Target, a fibronectin type-III domain of human neuronal cell adhesion molecule: APSSLKIVNPTLDSLTLEWDPPSHPNGILTEYTLKYQPINSTHELGPLVDLKIPANKTRWTLKNLNFSTRYKFYFYAQTSAGSGSQITEEAVTTVDEA

Starting design, an 80-residue helical minibinder: SRERRQRNVIEFIQALSPEEKAEFQRVYHLASEREKRRIARELLAIGRQPTPSIRLARRVILREVRRVRRRLAREGLLGQ

Computed backbone of the complex, before any changes:
């Protein structure tokens, strides 16, 4: 499984995810699966987006996201032996001072 | 703190009407990187104030939206 997932460099319409690749994968890493959806203050979940990220990436930028919106992320590695453990995280689109 | 200023900007956006937010979002997606940085800088400046003004933030947002829209219109980029 990926060892960490963090969100960096938010803007009003984008979020960048960074992770470390699995240190002990079961089988050969083939890709990552990233699922995400908006979440409101009453825990209602919006439409889930499912995308695949090439195995050689350790960061990915999601663009054209809704302004000032909290997103929930579900992230895991895919290997020749199947899916690894899932990581979940949350972040909000907003300005970045850096 | 950075988190507080970011929260303030979130509140500025959430205080817009649905129509104002949608127009801001549409125009921002088409804005240049320089325009995006200017907008972010101005909102952060308001968010740094001891008592951040939502009314001022809204005025700045609407002004910046008009400014970018005028540029896009001049360059024939509206309607994308």
């Amino acid at each position: 499984a990926p060892s960490s997932l963090k969100i960096v460099n938010p803007t009003l319409d984008s979020l960048t995810l960074e992770w470390d690749p699995p240190s002990h994968p079961n089988g050969i890493l083939t890709e990552y699966t990233l699922k995400y959806q908006p979440i409101n203050s009453t825990h209602e979940l919006g439409p889930l987006v499912d995308l695949k990220i090439p195995a050689n990436k350790t960061r990915w930028t999601l663009k054209n996201l809704n302004f000032s919106t909290r997103y929930k992320f579900y992230f895991y590695a895919q290997t020749s032996a199947g899916s690894g453990s899932q990581i979940t995280e949350e972040a909000v689109t907003t300005v970045d001072e850096a | 703190s950075r988190e507080r200023r970011q929260r303030n900007v979130i509140e500025f956006i959430q205080a817009l009407s649905p129509e104002e937010k949608a127009e801001f979002q549409r125009v921002y997606h088409l804005a240049s990187e320089r325009e995006k940085r200017r907008i972010a800088r101005e909102l952060l400046a308001i968010g740094r104030q001891p008592t951040p003004s939502i009314r001022l933030a809204r005025r700045v947002i609407l002004r910046e939206v008009r400014r970018v829209r005028r540029r896009l219109a001049r360059e024939g980029l509206l309607g994308q």

The site on the target is mostly loops, covering Pro10 to Asp13, Asn64 to Phe67 and Thr94 to Glu97, along with the strand residues Ser68, Thr69, Val92 and Thr93. The starting binder meets it with helices 1, 2 and 3. All structures and binding effects here come from assessing computer-modelled interfaces, not from measurement. Each step mutates the binder and is compared with the template, the best design up to that point.

## Step 1

Is binding impaired by A73E?

Prediction: No, it is about preserved. Position 73 lies on helix 4, where neither alanine nor glutamate keeps steady contact with the target, so the new charge has no partner there. Elsewhere, binder Arg2 stops touching target Glu97, at no evident cost. The starting design remains the template.

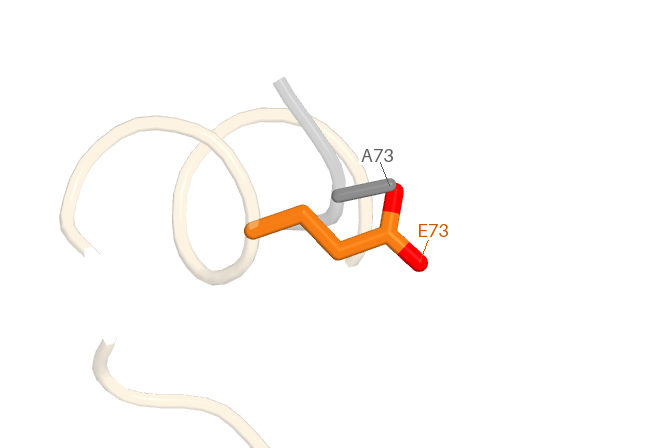
Close-up of A73E, with the old side chain gray and the new one orange; target residues, blue in these views, are too distant to appear. Only one of the repeated predictions is pictured each time, with dashes for its possible hydrogen bonds; the text follows the consensus of the predictions, so the two can differ.

## Step 2

Would I13S with F24W hurt how this binder sticks to the target?

Prediction: Yes, the pair is expected to hurt. In the template, Ile13 on helix 1 rests against target Phe67 and Ser68, while Phe24 on helix 2 also touches Phe67. The variant cannot be placed reliably, so its contacts are unknown. Serine may strip nonpolar cover from the target's ring, or tryptophan may crowd it. Neither mutation is kept.

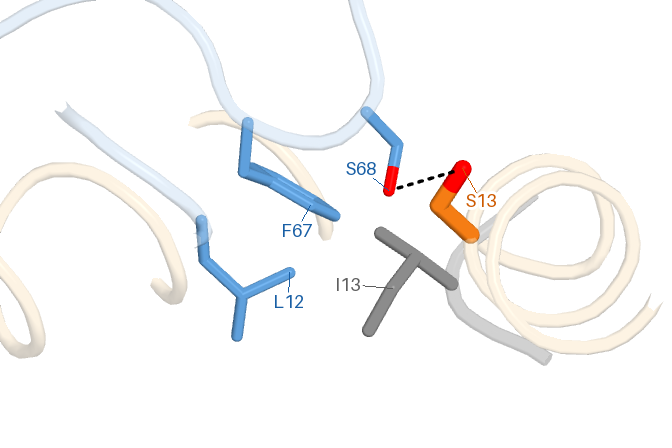
I13S beside target Leu12, Phe67 and Ser68.

## Step 3

Evaluate I13H with Q25T: better binder, worse binder, or equivalent?

Prediction: Worse binder. Besides replacing Ile13, this removes Gln25 of helix 2, which lies against target Phe67 and hydrogen bonds to its backbone and to Asn66. No dependable pose emerges. Histidine is more polar than isoleucine and threonine is shorter than glutamine, so either could weaken the grip around Phe67. The template stands.

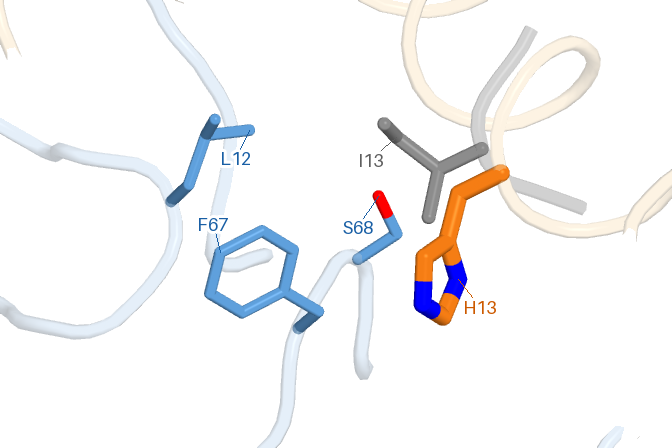
I13H with target Leu12, Phe67 and Ser68.

## Step 4

Is binding impaired by I10S with K36Y?

Prediction: Yes, severely. Ile10 on helix 1 covers target Ser68, Val92 and Thr94, whereas Lys36 on helix 3 only grazes target Asp13. The variant's position on the target is uncertain. Losing the isoleucine's packing is a plausible cause, though the bulky new tyrosine cannot be excluded. Both mutations are dropped.

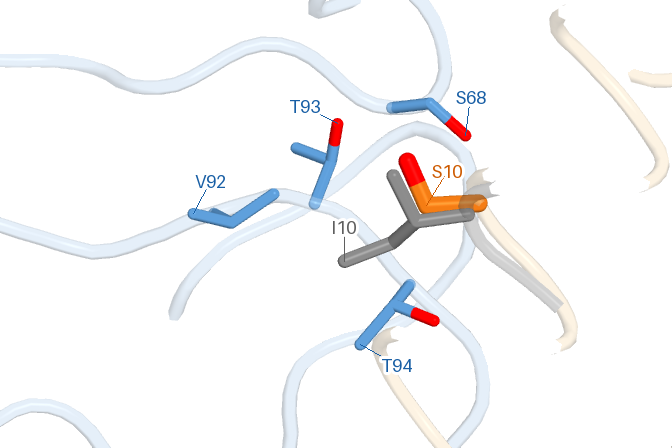
I10S, overlaid on the template's pose, near target Ser68, Val92, Thr93 and Thr94.

## Step 5

Would R2G with F24Y hurt how this binder sticks?

Prediction: Yes, it should hurt. Arg2, at the start of helix 1, leans on target Glu97, and Phe24 meets target Phe67. The model finds no convincing arrangement for the variant. Glycine may loosen the helix, or tyrosine's hydroxyl may sit poorly in a nonpolar contact. The template is unchanged.

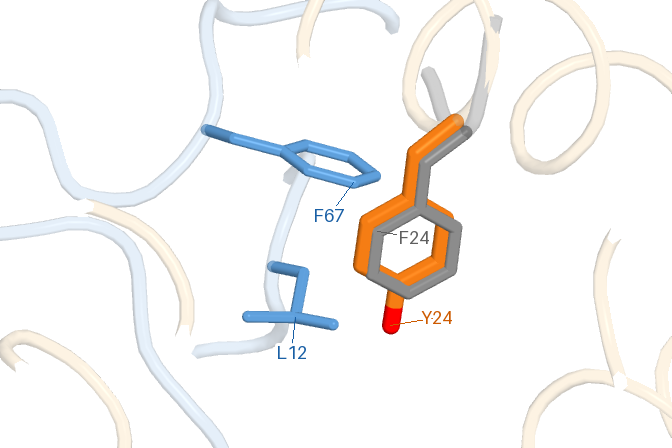
F24Y next to target Leu12 and Phe67.

## Step 6

Evaluate I10N with Y28A: better, worse, or equivalent?

Prediction: Roughly equivalent. Asn10 gives up the isoleucine's packing on target Val92 and Thr94, but still touches Ser68 and hydrogen bonds to Ser68 and Thr94. On helix 2, Tyr28 spans target Leu12, Asp13 and Phe67, while alanine reaches only Phe67.

Binder His29 gains contact with target Leu65 and a hydrogen bond to Asn66. Meanwhile, binder Ala40 leaves target Val95, and binder Glu33 approaches the like-charged target Asp13. New polar bonds may offset the losses, but the pair is not adopted.

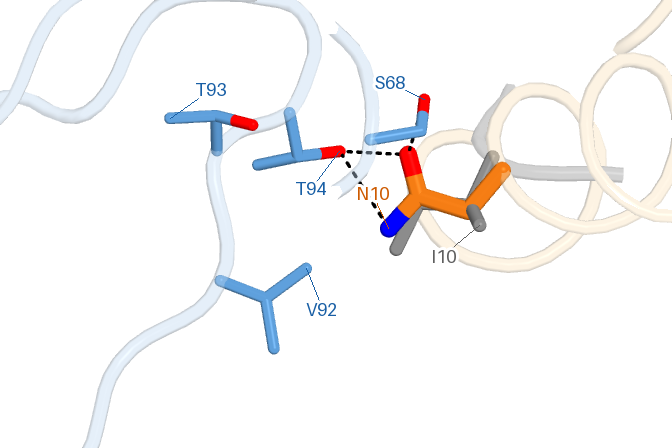
I10N among target Ser68, Val92, Thr93 and Thr94.

## Step 7

Is binding impaired by I10V with H29R?

Prediction: Not at all; it is greatly enhanced. The smaller Val10 keeps the packing on target Ser68 and Val92, loses Thr94, and hydrogen bonds to Ser68 through its own backbone. On helix 2, His29 touches target Asp13 and Asn64 and hydrogen bonds to Asp13. Arg29 still touches Asn64 but bonds to the backbone of Asn64 and Leu65.

Valine may let helix 1 settle closer, and arginine's long, donor-rich side chain suits exposed loop carbonyls. The credit cannot be divided, and both mutations enter the template.

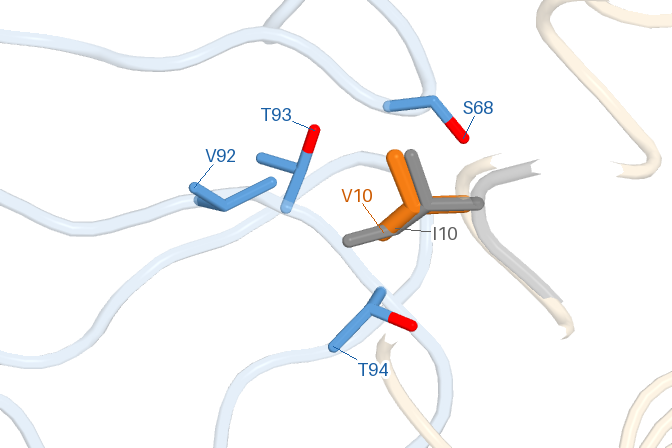
I10V facing target Ser68, Val92, Thr93 and Thr94.

## Step 8

Would R5Y with I46A hurt how this binder sticks?

Prediction: No, it should actually help. Arg5 on helix 1 forms a salt bridge with target Glu97, while Tyr5 makes no lasting contact. Position 46 on helix 3 has no steady target contact before or after.

The gain may be indirect. Binder Arg48 takes over the salt bridge, and binder Leu43 now rests on target Val95, although binder Arg2 loses touch with Glu97. Helix 3 seems to engage more fully, and both mutations are carried forward.

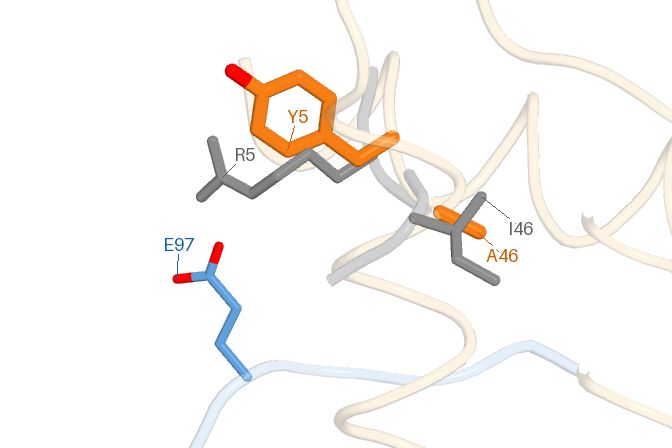
R5Y and I46A, shown with target Glu97.

## Step 9

Evaluate L43I with R48I: better, worse, or equivalent?

Prediction: Much worse binder. Both positions are on helix 3. Ile43 touches target Val95 as leucine does, but Ile48 cannot reproduce the arginine's salt bridge with target Glu97.

Helix 1 changes too. Binder Tyr5 gains hydrogen bonds to target Asp96 and Glu97, while binder Gln6 loses its bonds to target Thr94 and Val95, and binder Val10 its bond to target Ser68. The missing charge pair and disturbed bonding may both matter. The template stays.

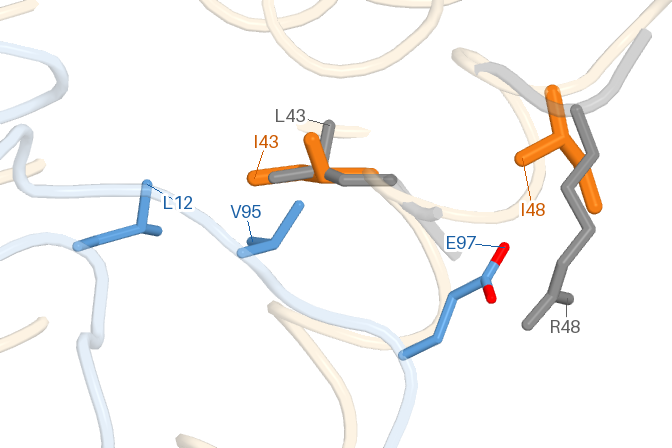
L43I and R48I with target Leu12, Val95 and Glu97.

## Step 10

Is binding impaired by Q14L?

Prediction: No, it is enhanced. In the template, Gln14 on helix 1 hydrogen bonds to the backbone of target Ser68. Leu14 packs against that residue instead. A hydrogen bond at an interface edge competes with water and may be worth little, whereas leucine plausibly extends the nonpolar surface of binder Val10 and Ile13. Q14L joins the template.

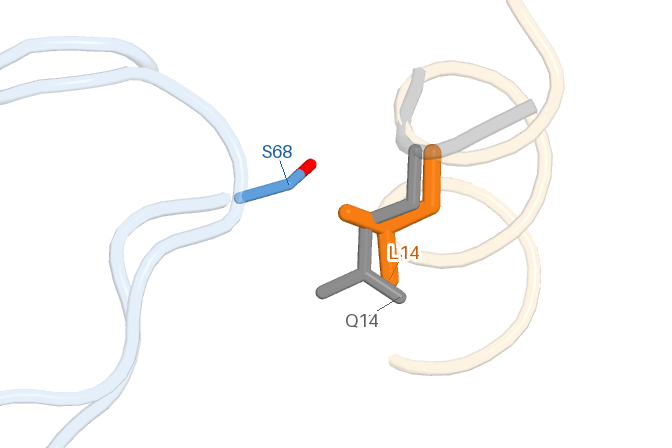
Q14L alongside target Ser68.

## Step 11

Would V10P with Q25R hurt how this binder sticks?

Prediction: Yes, it is expected to hurt badly. Val10 packs against target Ser68 and Val92, with a backbone hydrogen bond to Ser68, and Gln25 both touches and bonds to target Phe67. The variant has no trustworthy pose. Proline lacks a backbone NH and may kink helix 1, while arginine may not fit the glutamine's place. Neither is retained.

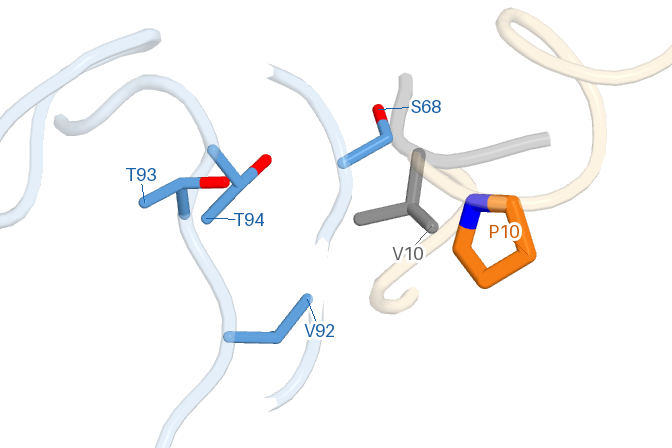
V10P, superimposed on the template's pose, with target Ser68, Val92, Thr93 and Thr94.

## Step 12

Evaluate Y28L with R48G: better, worse, or equivalent?

Prediction: Much worse binder. The mutations remove the ring spanning target Leu12, Asp13 and Phe67 as well as the salt bridge to target Glu97, and the model cannot settle on a placement. Since Y28A is tolerated in step 6, albeit in another setting, a smaller residue 28 need not be the cause. As in step 9, a large drop accompanies the loss of Arg48. The template holds.

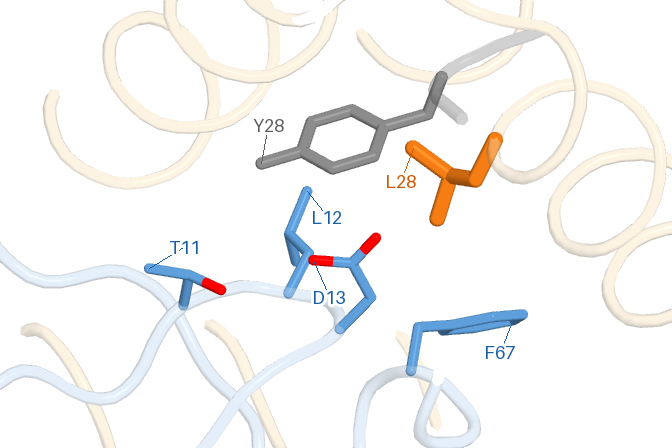
Y28L near target Thr11, Leu12, Asp13 and Phe67.

## Step 13

Is binding impaired by K21W?

Prediction: Yes, greatly. Lys21 on helix 2 lies along target Phe67 and hydrogen bonds to its backbone. With tryptophan, no reliable complex is modelled. A slender, flexible lysine can offer both a nonpolar stem and a polar tip, which a rigid indole probably cannot match in this space. Lys21 stays.

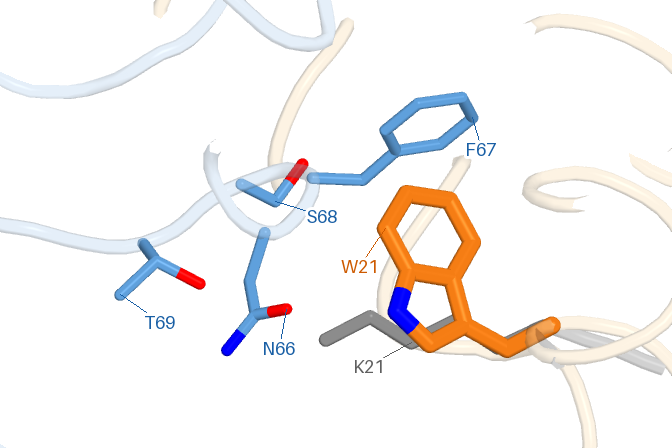
K21W, placed on the template's pose, by target Asn66, Phe67, Ser68 and Thr69.

## Step 14

Would V10N with R29H hurt how this binder sticks?

Prediction: Yes, it should hurt. Asn10 hydrogen bonds to target Ser68 and the Thr93 backbone and touches Ser68 and Thr94, but abandons Val92. In this template, Arg29 forms a salt bridge with target Asp13 in addition to its backbone bonds to Asn64 and Leu65. His29 touches Asp13 and Asn64 but bonds only to Asp13.

Binder Gln6 also loses its bond to target Thr94, and binder Ala40 and Leu43 part from target Val95 and Leu12, respectively. Asparagine's bonds apparently cannot repay these losses, so Val10 and Arg29 remain.

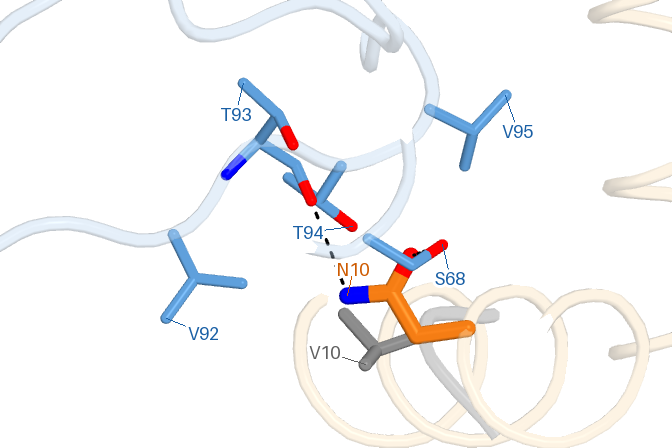
V10N with target Ser68 and Val92 through Val95.

## Step 15

Evaluate V10Y: better, worse, or equivalent?

Prediction: Worse binder. Tyr10 keeps valine's packing on target Ser68 and Val92 and its backbone bond to Ser68, so the contacts do not explain the decline. The large ring may simply fit less comfortably. The template keeps valine.

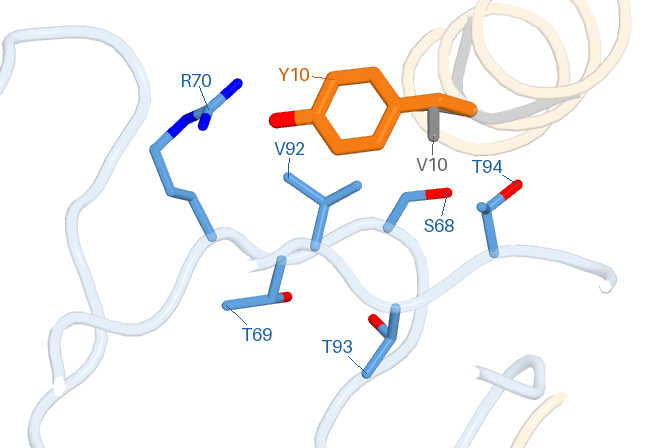
V10Y amid target Ser68 to Arg70 and Val92 to Thr94.

## Step 16

Is binding impaired by Y28W with L43M?

Prediction: Yes, severely. Trp28 retains tyrosine's contacts with target Leu12, Asp13 and Phe67, and adds a hydrogen bond to Asp13. Leu43 bridges target Leu12 and Val95, whereas Met43 touches only Leu12. Uncovering Val95 or crowding by the indole could contribute, though these modest contact changes hardly account for so large a drop. Both mutations are discarded.

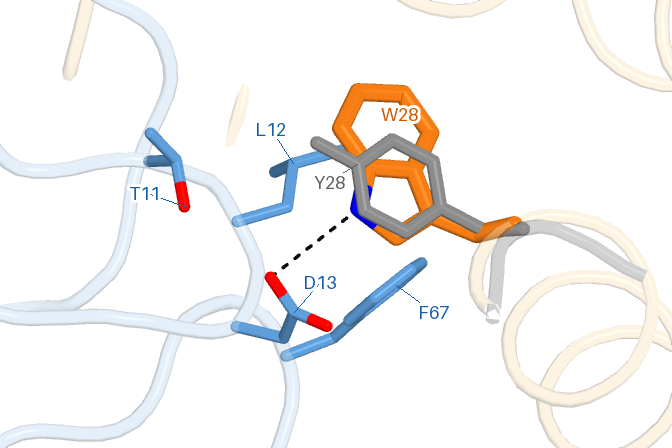
Y28W against target Thr11, Leu12, Asp13 and Phe67.

## Step 17

Would Y28K hurt how this binder sticks?

Prediction: Yes, it is expected to hurt a great deal. Lysine might seem a good partner for target Asp13, but the variant yields no credible pose. Tyr28 also covers target Leu12 and Phe67, and putting a charge against those nonpolar residues is probably costly. That would fit the tolerance of uncharged alanine in step 6. Tyr28 is kept.

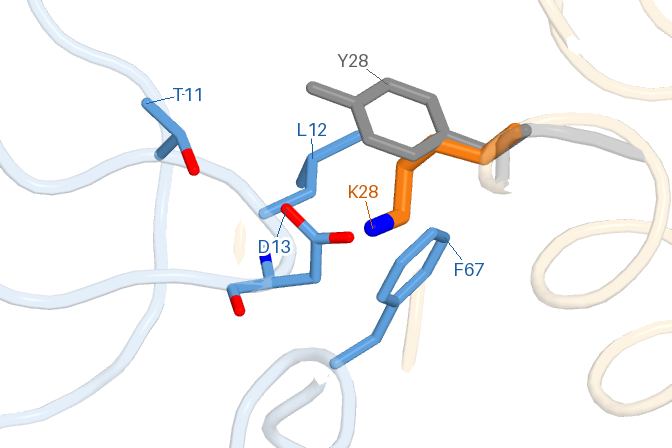
Y28K, laid over the template's pose, with target Thr11, Leu12, Asp13 and Phe67.

## Step 18

Evaluate Q25A: better, worse, or equivalent?

Prediction: Much worse binder. Gln25 rests on target Phe67 and hydrogen bonds to its backbone, and the alanine variant cannot be positioned with confidence. Alanine is short and has no side-chain donor, so glutamine's reach and amide probably matter. The declines with threonine and arginine in steps 3 and 11 agree, though both involve a second mutation. The template is retained.

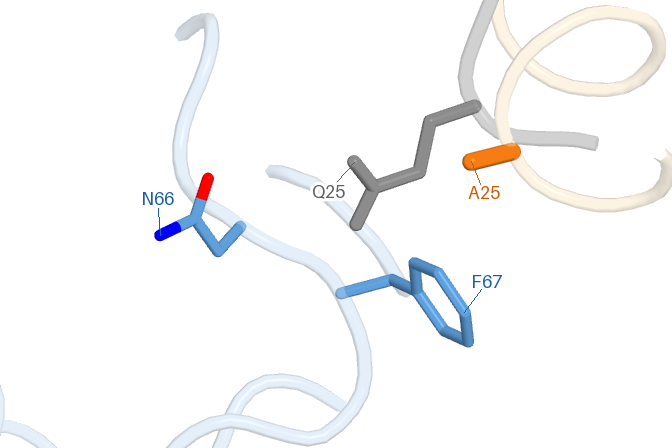
Q25A beside target Asn66 and Phe67.

## The resulting design

The best design is the template from step 10: SRERYQRNVVEFILALSPEEKAEFQRVYRLASEREKRRIARELLAAGRQPTPSIRLARRVILREVRRVRRRLAREGLLGQ

It carries R5Y, I10V, Q14L, H29R and I46A. It is predicted to bind far better than the starting design, and its interface is modelled with confidence.

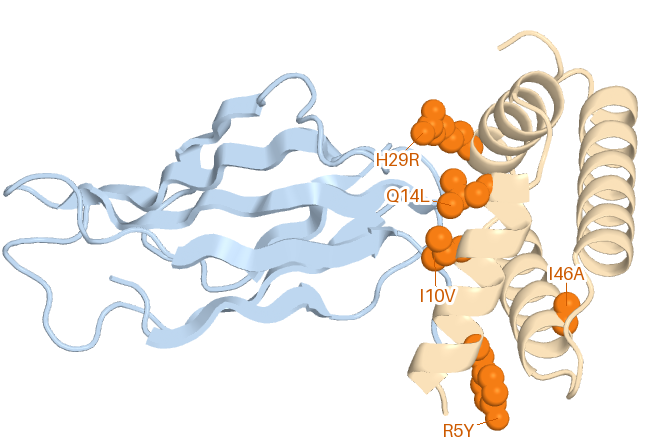
The whole final complex, with the target pale blue, the binder pale orange and the side chains that differ from the start as orange spheres.

## What this target wants

The predictions favor a close-fitting collar around target Phe67. The binder supplies nonpolar Ile13 and Phe24, aromatic Tyr28, and Lys21 and Gln25, which combine packing with hydrogen bonds to the target's backbone. Single mutations support Lys21, Gln25 and Tyr28, while the evidence for Ile13 and Phe24 comes only from pairs.

At target Ser68 and Val92, the predictions favor a compact nonpolar residue at binder position 10, with leucine at 14 also covering Ser68. In the final model, binder Gln6 bonds to target Thr94 and Val95, and binder Val9, Ala40, Leu43 and Leu44 surround Val95. The target's acidic residues appear to suit arginine, with binder Arg29 at Asp13 and the neighboring Asn64 loop, Arg48 at Glu97, and Arg2 at Asp96. None of these arginines is tested alone.

The predictions argue against bulky rings at binder positions 10 and 21, lysine at 28 and trimming Gln25 to alanine. Less directly, they also discourage proline within helix 1 and the removal of Arg48.